# A two-helix minibinder against the iron donor protein CyaY

The target was the bacterial iron donor protein CyaY.

Target sequence: MPTRSDFANDSLFRGAVQDVYEALAEQFEDILEELEESNPTKADFFEPQLSAGSLTIAFEDNSVFMLSQQTPTHEIWLSANYTAWHFLCQQGQWIERDSGDAMTDILAQLLCEKIGLEVQIQL

Starting binder: SYRRRAQEALVEEFERENREFVRWVRENPGTSREDIMRRARELAEGQIRKAEELERALDAAEAQ

The two are predicted to dock like this:
């Protein structure tokens, strides 16, 4: 496992992740409001949950997307659809460590595929 | 190094735990939303605790 951390210590990493989760949770509430208008049944099952070190979304089909804090590597991991993405923070931006794609773009695409709304996520 | 190998082993455990969680959700379609979200929370909190315990153990070993 390569060490690629831009954070000076774990406390700074945890703070940055908490900031990300709070920003995402706010935007997920905006998405929920839009989903309530376009597909109320899916909206009834769309529920993000913020907890210590994770942000999880459950969907109508009982699948989940789980963002988890990974302190040993200073990464945010996304587990969804039997796939895992691993995001590093570089120069204030969270990017997938292998492809270089922005975490926000990956999340937006996955949400679109799951709920049928074209969304934009910005951090 | 011992630190790196121990960290890699823990990271592999977390990857396995996450895959198992996603599989469990799919394989148990009658599970309530409350139970799914509780298990996700317990998993994440457990991983945080394990990572903190490992870091403390490694720091203590290297200080000796």

All structures and binding effects here, however believable, were computed rather than measured.

## The first helix and the target's Trp77

Step 1 changed valine 11 to leucine and asparagine 18 to glutamate, and predicted affinity decreased sharply. In the starting design, the first baseline, Val11 had rested against the target's Pro72, Thr73 and Trp77, while Asn18 touched its Met66 and hydrogen-bonded to its Ser68. The variant could not be placed reliably on the target. A charge beside Met66 may have been costly, or the leucine too large.

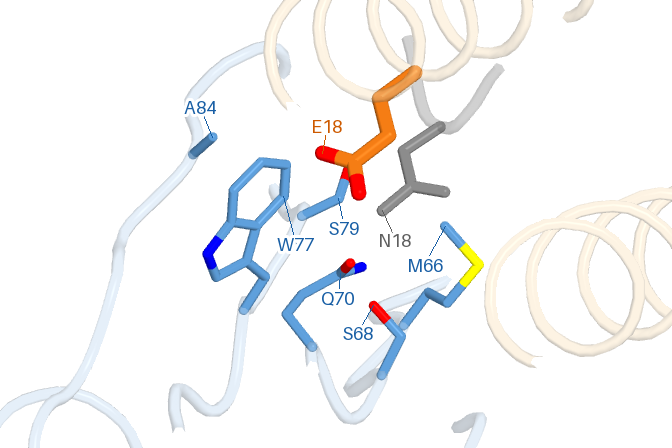
Asparagine 18 to glutamate near the target's Met66, Ser68 and Trp77, with the old side chain gray, the new one orange and target residues blue. Only one of the repeated predictions is pictured each time, with dashes for its possible hydrogen bonds; the description keeps to bonds found in a majority of the models.

Step 2 combined valine 11 to alanine, asparagine 18 to phenylalanine and methionine 37 to leucine, giving a large increase in predicted affinity. Phe18 gave up the Ser68 hydrogen bond but spread across the target's Met66, Trp77, Leu78, Ser79 and Ala84, a largely nonpolar patch well suited to an aromatic ring. Ala11 only grazed the valine's old partners. In the second helix, Leu37 kept the target's Thr56 and exchanged Gln49 for Val64. The ring seemed the likeliest source of the gain, though it was not tested alone. All three changes entered the baseline.

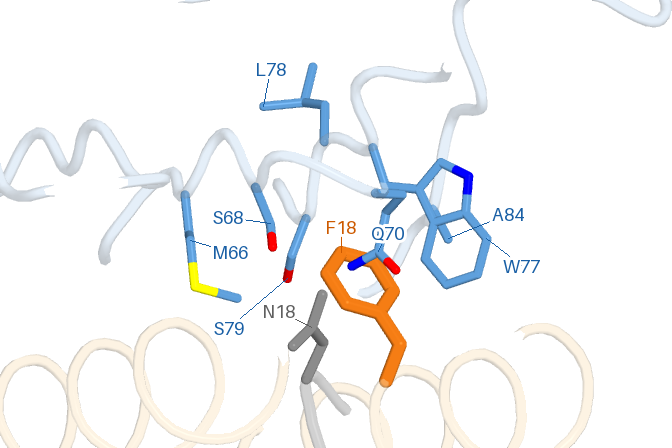
Asparagine 18 to phenylalanine among the target's Met66, Trp77, Leu78, Ser79 and Ala84.

## The sheet around the target's Met66

Predicted affinity decreased steeply in step 3, with alanine 40 to leucine and glutamate 55 to alanine. Ala40 had sat against the target's Met66, and Glu55 had formed a salt bridge with its Arg14 despite lying near its Asp10. No dependable bound arrangement emerged. Crowding over the sheet and loss of the bridge were both plausible causes, and the baseline stayed.

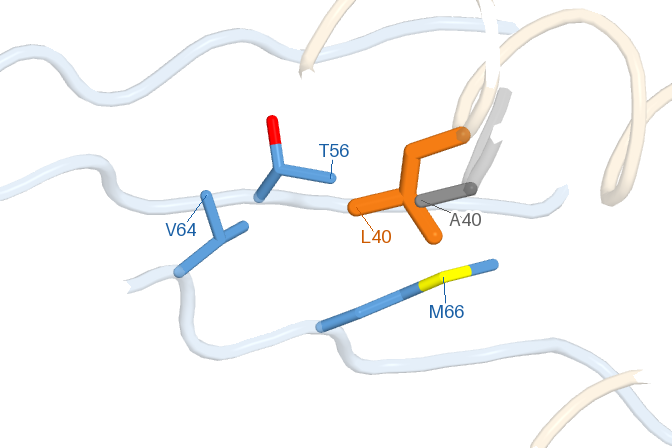
Alanine 40 to leucine beside the target's Thr56, Val64 and Met66.

Step 4, phenylalanine 18 to serine with alanine 44 to histidine, also brought a large decrease in predicted affinity. The binder's position became uncertain, so no new contacts could be read. Serine was presumably too small and polar to cover the patch under Phe18, and histidine added bulk where Ala44 had just reached the target's Ser54 and Ser68. Neither change was kept.

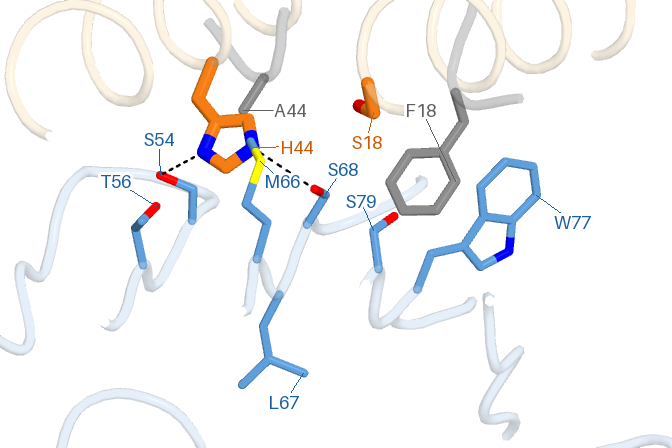
Phenylalanine 18 to serine and alanine 44 to histidine, with the target's Ser54, Met66, Ser68 and Trp77.

In step 5, phenylalanine 21 to valine and alanine 40 to isoleucine decreased predicted affinity substantially. Phe21 had lain on the target's Met66 and Ser79, whereas valine made no consistent contact. Ile40 added the target's Thr56 and Val64 to its Met66 contact, but the binder's Val25 left the target's Tyr82. Extra bulk on the second helix apparently could not replace a ring on the first, and the pair was dropped.

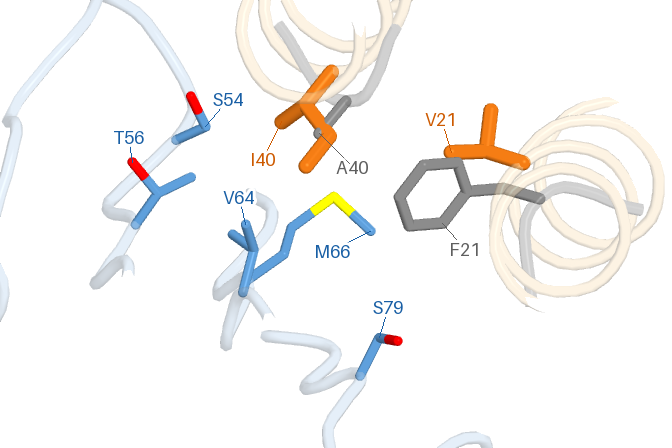
Alanine 40 to isoleucine and phenylalanine 21 to valine over the target's Thr56, Val64, Met66 and Ser79.

Step 6 made glutamate 15 to glutamine, phenylalanine 18 to alanine and leucine 37 to phenylalanine; predicted affinity decreased greatly. Gln15 stayed on the target's Trp77 but lost the hydrogen bond to His86, and Ala18 scarcely reached Met66 and Ser79. Phe37 lay across the target's Glu47, Gln49, Thr56 and Ala58. The binder shifted, and its Phe14 came off Trp77. A ring at 37 did not seem to compensate for removing the one at 18, and the baseline was retained.

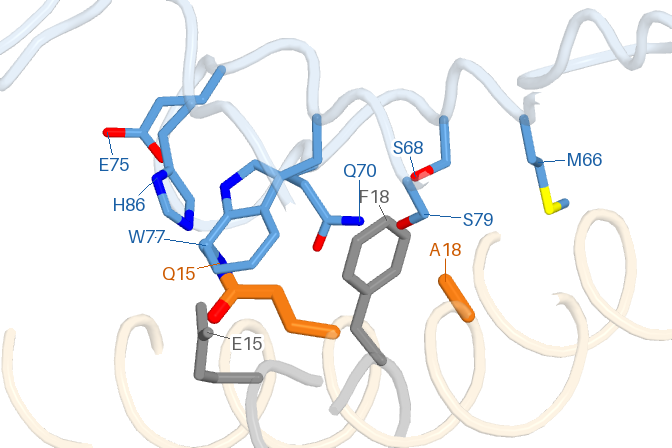
Phenylalanine 18 to alanine and glutamate 15 to glutamine near the target's Met66, Trp77, Ser79 and His86.

A decrease in predicted affinity followed step 7: phenylalanine 18 to leucine, arginine 19 to glutamine and arginine 41 to glutamate. Of the ring's target partners, Leu18 kept only Trp77, suggesting that the patch called for breadth as well as hydrophobicity. Position 19 was marginal before and after, while Glu41 lost the arginine's hydrogen bond to the target's Gln49. These changes were set aside.

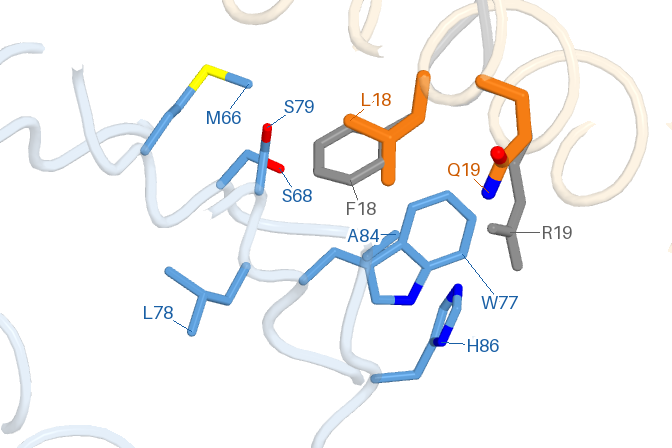
Phenylalanine 18 to leucine and arginine 19 to glutamine, with the target's Met66, Trp77, Ala84 and His86.

Step 8 introduced glutamine 7 to glutamate and phenylalanine 21 to tyrosine, and predicted affinity increased. Tyr21 preserved the ring's contacts with the target's Met66 and Ser79. Gln7, near the start of the first helix, had brushed the target's Pro72, while Glu7 sat near its Asp10, a pairing that would normally repel. The contacts did not explain the gain. Both changes were carried into the new baseline.

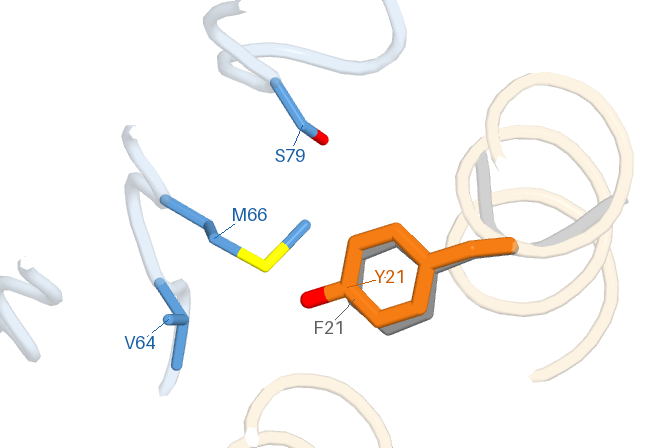
Phenylalanine 21 to tyrosine beside the target's Val64, Met66 and Ser79.

## The second helix near the target's Glu47 and Asn62

With glutamate 7 to histidine, arginine 33 to proline and alanine 51 to serine, step 9 decreased predicted affinity. Arg33 had formed a salt bridge with the target's Glu47, hydrogen-bonded to the backbone of Phe45 and Phe59, and leaned on Phe45, Ala58 and Asn62. Proline retained only Asn62. His7 touched the target's Pro72, while position 51 moved from Pro72 to Thr71. Losing the arginine's network may have contributed, as may proline's constraint on the backbone. The baseline held.

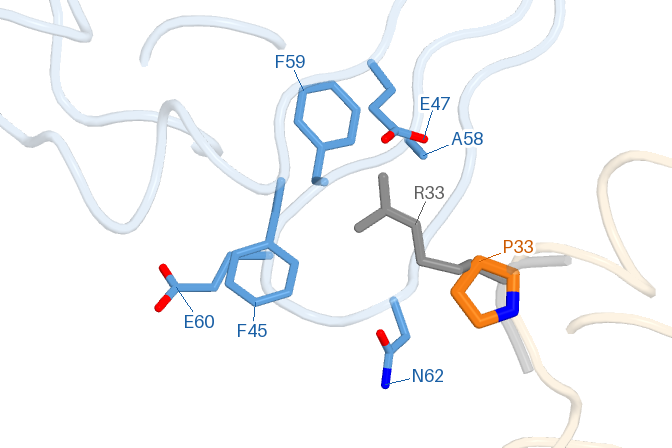
Arginine 33 to proline near the target's Phe45, Glu47, Phe59 and Asn62.

Step 10 tried glutamate 7 to asparagine, glutamate 15 to leucine and arginine 33 to valine, leaving predicted affinity essentially unchanged. Like proline, Val33 touched only the target's Asn62. Leu15 remained on the target's Trp77 but gave up the His86 hydrogen bond and a salt bridge to Arg97. Asn7 touched the target's Pro72 and removed the repulsion with Asp10, which may have offset some losses. The baseline was kept, but neither Arg33 nor Glu15 appeared indispensable.

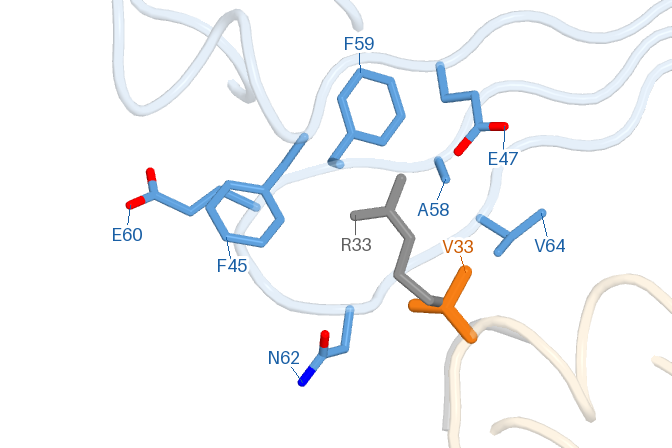
Arginine 33 to valine with the target's Phe45, Glu47, Ala58 and Asn62.

Predicted affinity decreased in step 11, which combined glutamate 15 to glutamine, arginine 33 to proline and leucine 37 to asparagine. Gln15 kept the target's Trp77 and the His86 hydrogen bond but not the Arg97 bridge, and Pro33 again reached only Asn62. Asn37 hydrogen-bonded to the target's Thr56 instead of packing against Thr56 and Val64, possibly a poor trade on that surface. None was adopted.

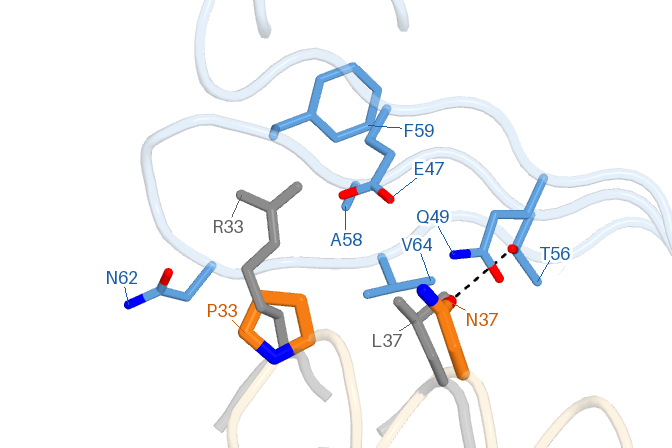
Arginine 33 to proline and leucine 37 to asparagine near the target's Glu47, Thr56, Asn62 and Val64.

Step 12 paired arginine 33 to phenylalanine with glutamate 55 to glutamine, for a large decrease in predicted affinity. Phe33 met the target's Ala58 and Val64 and made a backbone hydrogen bond to Asn62, but lost the Glu47 bridge. Gln55 lost the bridge to the target's Arg14 and hardly touched Asp10. Since step 10 had tolerated removing Arg33, the ring's bulk or the missing charge at 55 seemed the likelier cause. Both were discarded.

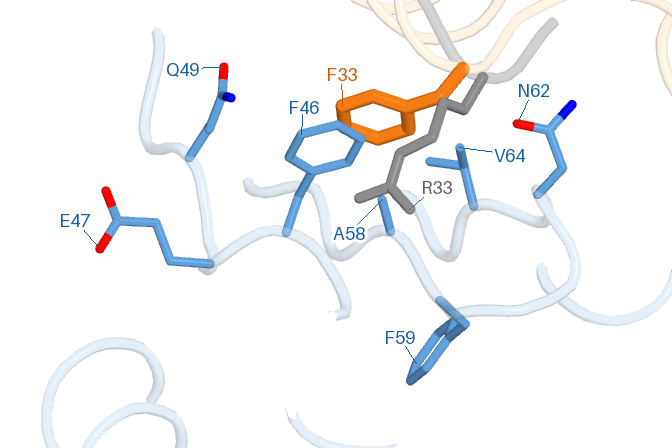
Arginine 33 to phenylalanine among the target's Glu47, Ala58, Asn62 and Val64.

## Both helices, from the target's Pro72 to its Val64

In step 13, alanine 11 to isoleucine, phenylalanine 18 to asparagine and isoleucine 48 to alanine decreased predicted affinity heavily. The complex could not be modelled with confidence. The changes removed the central ring, shortened a side chain that had touched the target's Gly53 and Gln69, and added bulk beside its Pro72 and Trp77. Their effects could not be separated, and the baseline stood.

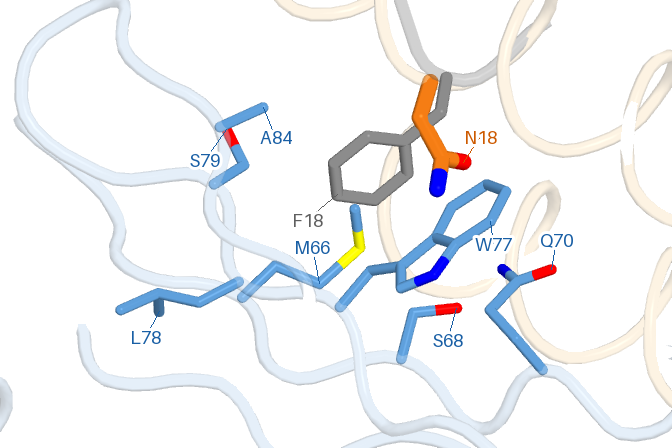
Phenylalanine 18 to asparagine, with the variant laid onto the earlier design's pose, near the target's Met66, Ser68 and Trp77.

Step 14 brought arginine 3 to asparagine, glutamate 15 to tyrosine and arginine 33 to proline, and predicted affinity decreased by a wide margin. Position 3 had no lasting contact in either form, and Pro33 kept only the target's Asn62. Tyr15 touched the target's Trp77 but lost His86 and Arg97, while the binder's Phe14 left Trp77. The new ring may have displaced its neighbor. The variant was not retained.

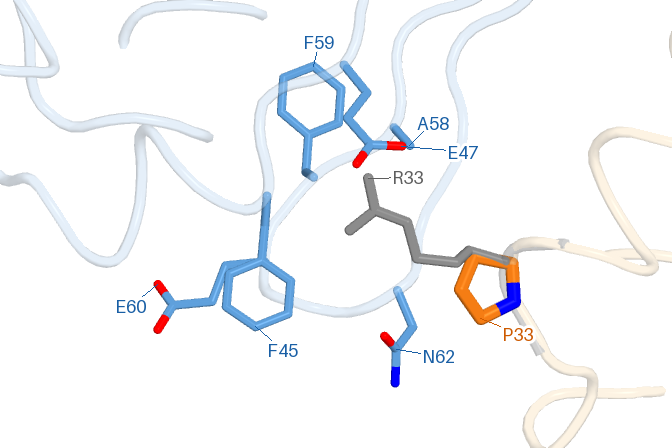
Arginine 33 to proline beside the target's Phe45, Glu47, Ala58 and Asn62.

A large decrease in predicted affinity came with step 15: alanine 11 to asparagine, phenylalanine 18 to alanine and leucine 37 to tyrosine. No trustworthy placement was found. As in step 6, the ring over the target's Met66 and Trp77 was removed and another put where Leu37 had met its Thr56 and Val64, this time with a polar group added near Pro72. The vacated patch was a likely contributor, and the baseline remained.

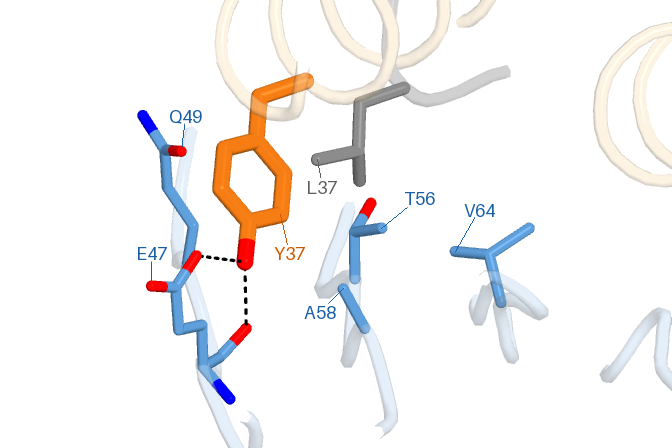
Leucine 37 to tyrosine near the target's Gln49, Thr56, Ala58 and Val64.

Step 16 changed phenylalanine 14 to aspartate, glutamate 15 to isoleucine and isoleucine 36 to leucine, decreasing predicted affinity severely. Phe14 had lain against the target's Pro72 and Trp77, Glu15 against its Trp77 and His86, and Ile36 against its Val64; the variant had no well-defined binding position. Because leucine had been tolerated at 15 and the change at 36 was conservative, a charge in place of Phe14 was the main suspect. These changes were not kept.

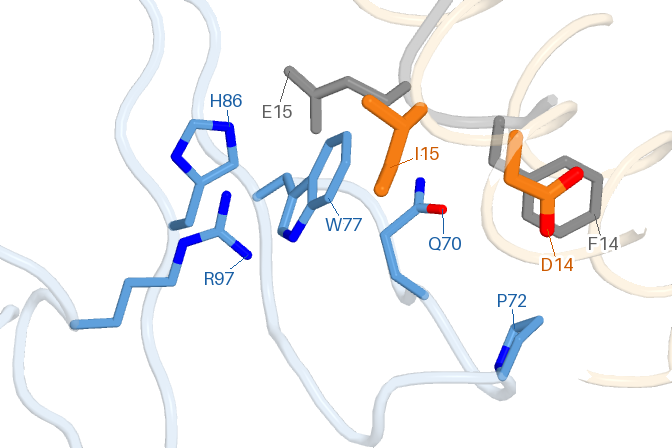
Glutamate 15 to isoleucine and phenylalanine 14 to aspartate, with the target's Pro72, Trp77, His86 and Arg97.

## The interface as a whole

The best design came from step 8, with a confidently modelled interface and predicted affinity far above the start. It carried Glu7, Ala11, Phe18, Tyr21 and Leu37.

Final binder: SYRRRAEEALAEEFEREFREYVRWVRENPGTSREDILRRARELAEGQIRKAEELERALDAAEAQ

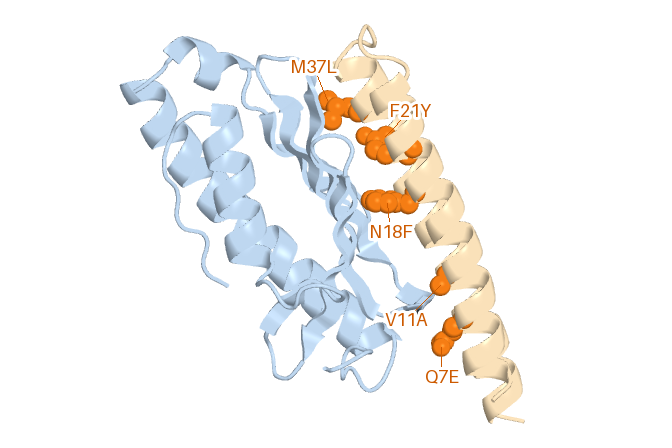
The whole final complex, with the target pale blue, the binder pale orange and side chains that differ from the start as orange spheres.

The predictions favored an aromatic face on the binder's first helix: Phe14 against the target's Pro72 and Trp77, Phe18 across Met66, Trp77 and Ala84, and a ring at 21 over Met66 and Ser79. Every variant that replaced one of these rings with a nonaromatic residue decreased predicted affinity, although always alongside other changes.

Around that face, they favored compact nonpolar binder residues: alanine at 11, 40 and 44, and leucine at 37 against the target's Thr56 and Val64. At the edges, they favored keeping the binder's Glu55 opposite the target's Arg14, while the salt bridges of its Glu15 and Arg33 looked more negotiable. The choices to avoid, on these predictions, were small or polar residues in the aromatic positions, extra bulk at 11, 40 or 44, rings at 15, 33 or 37, and proline at 33.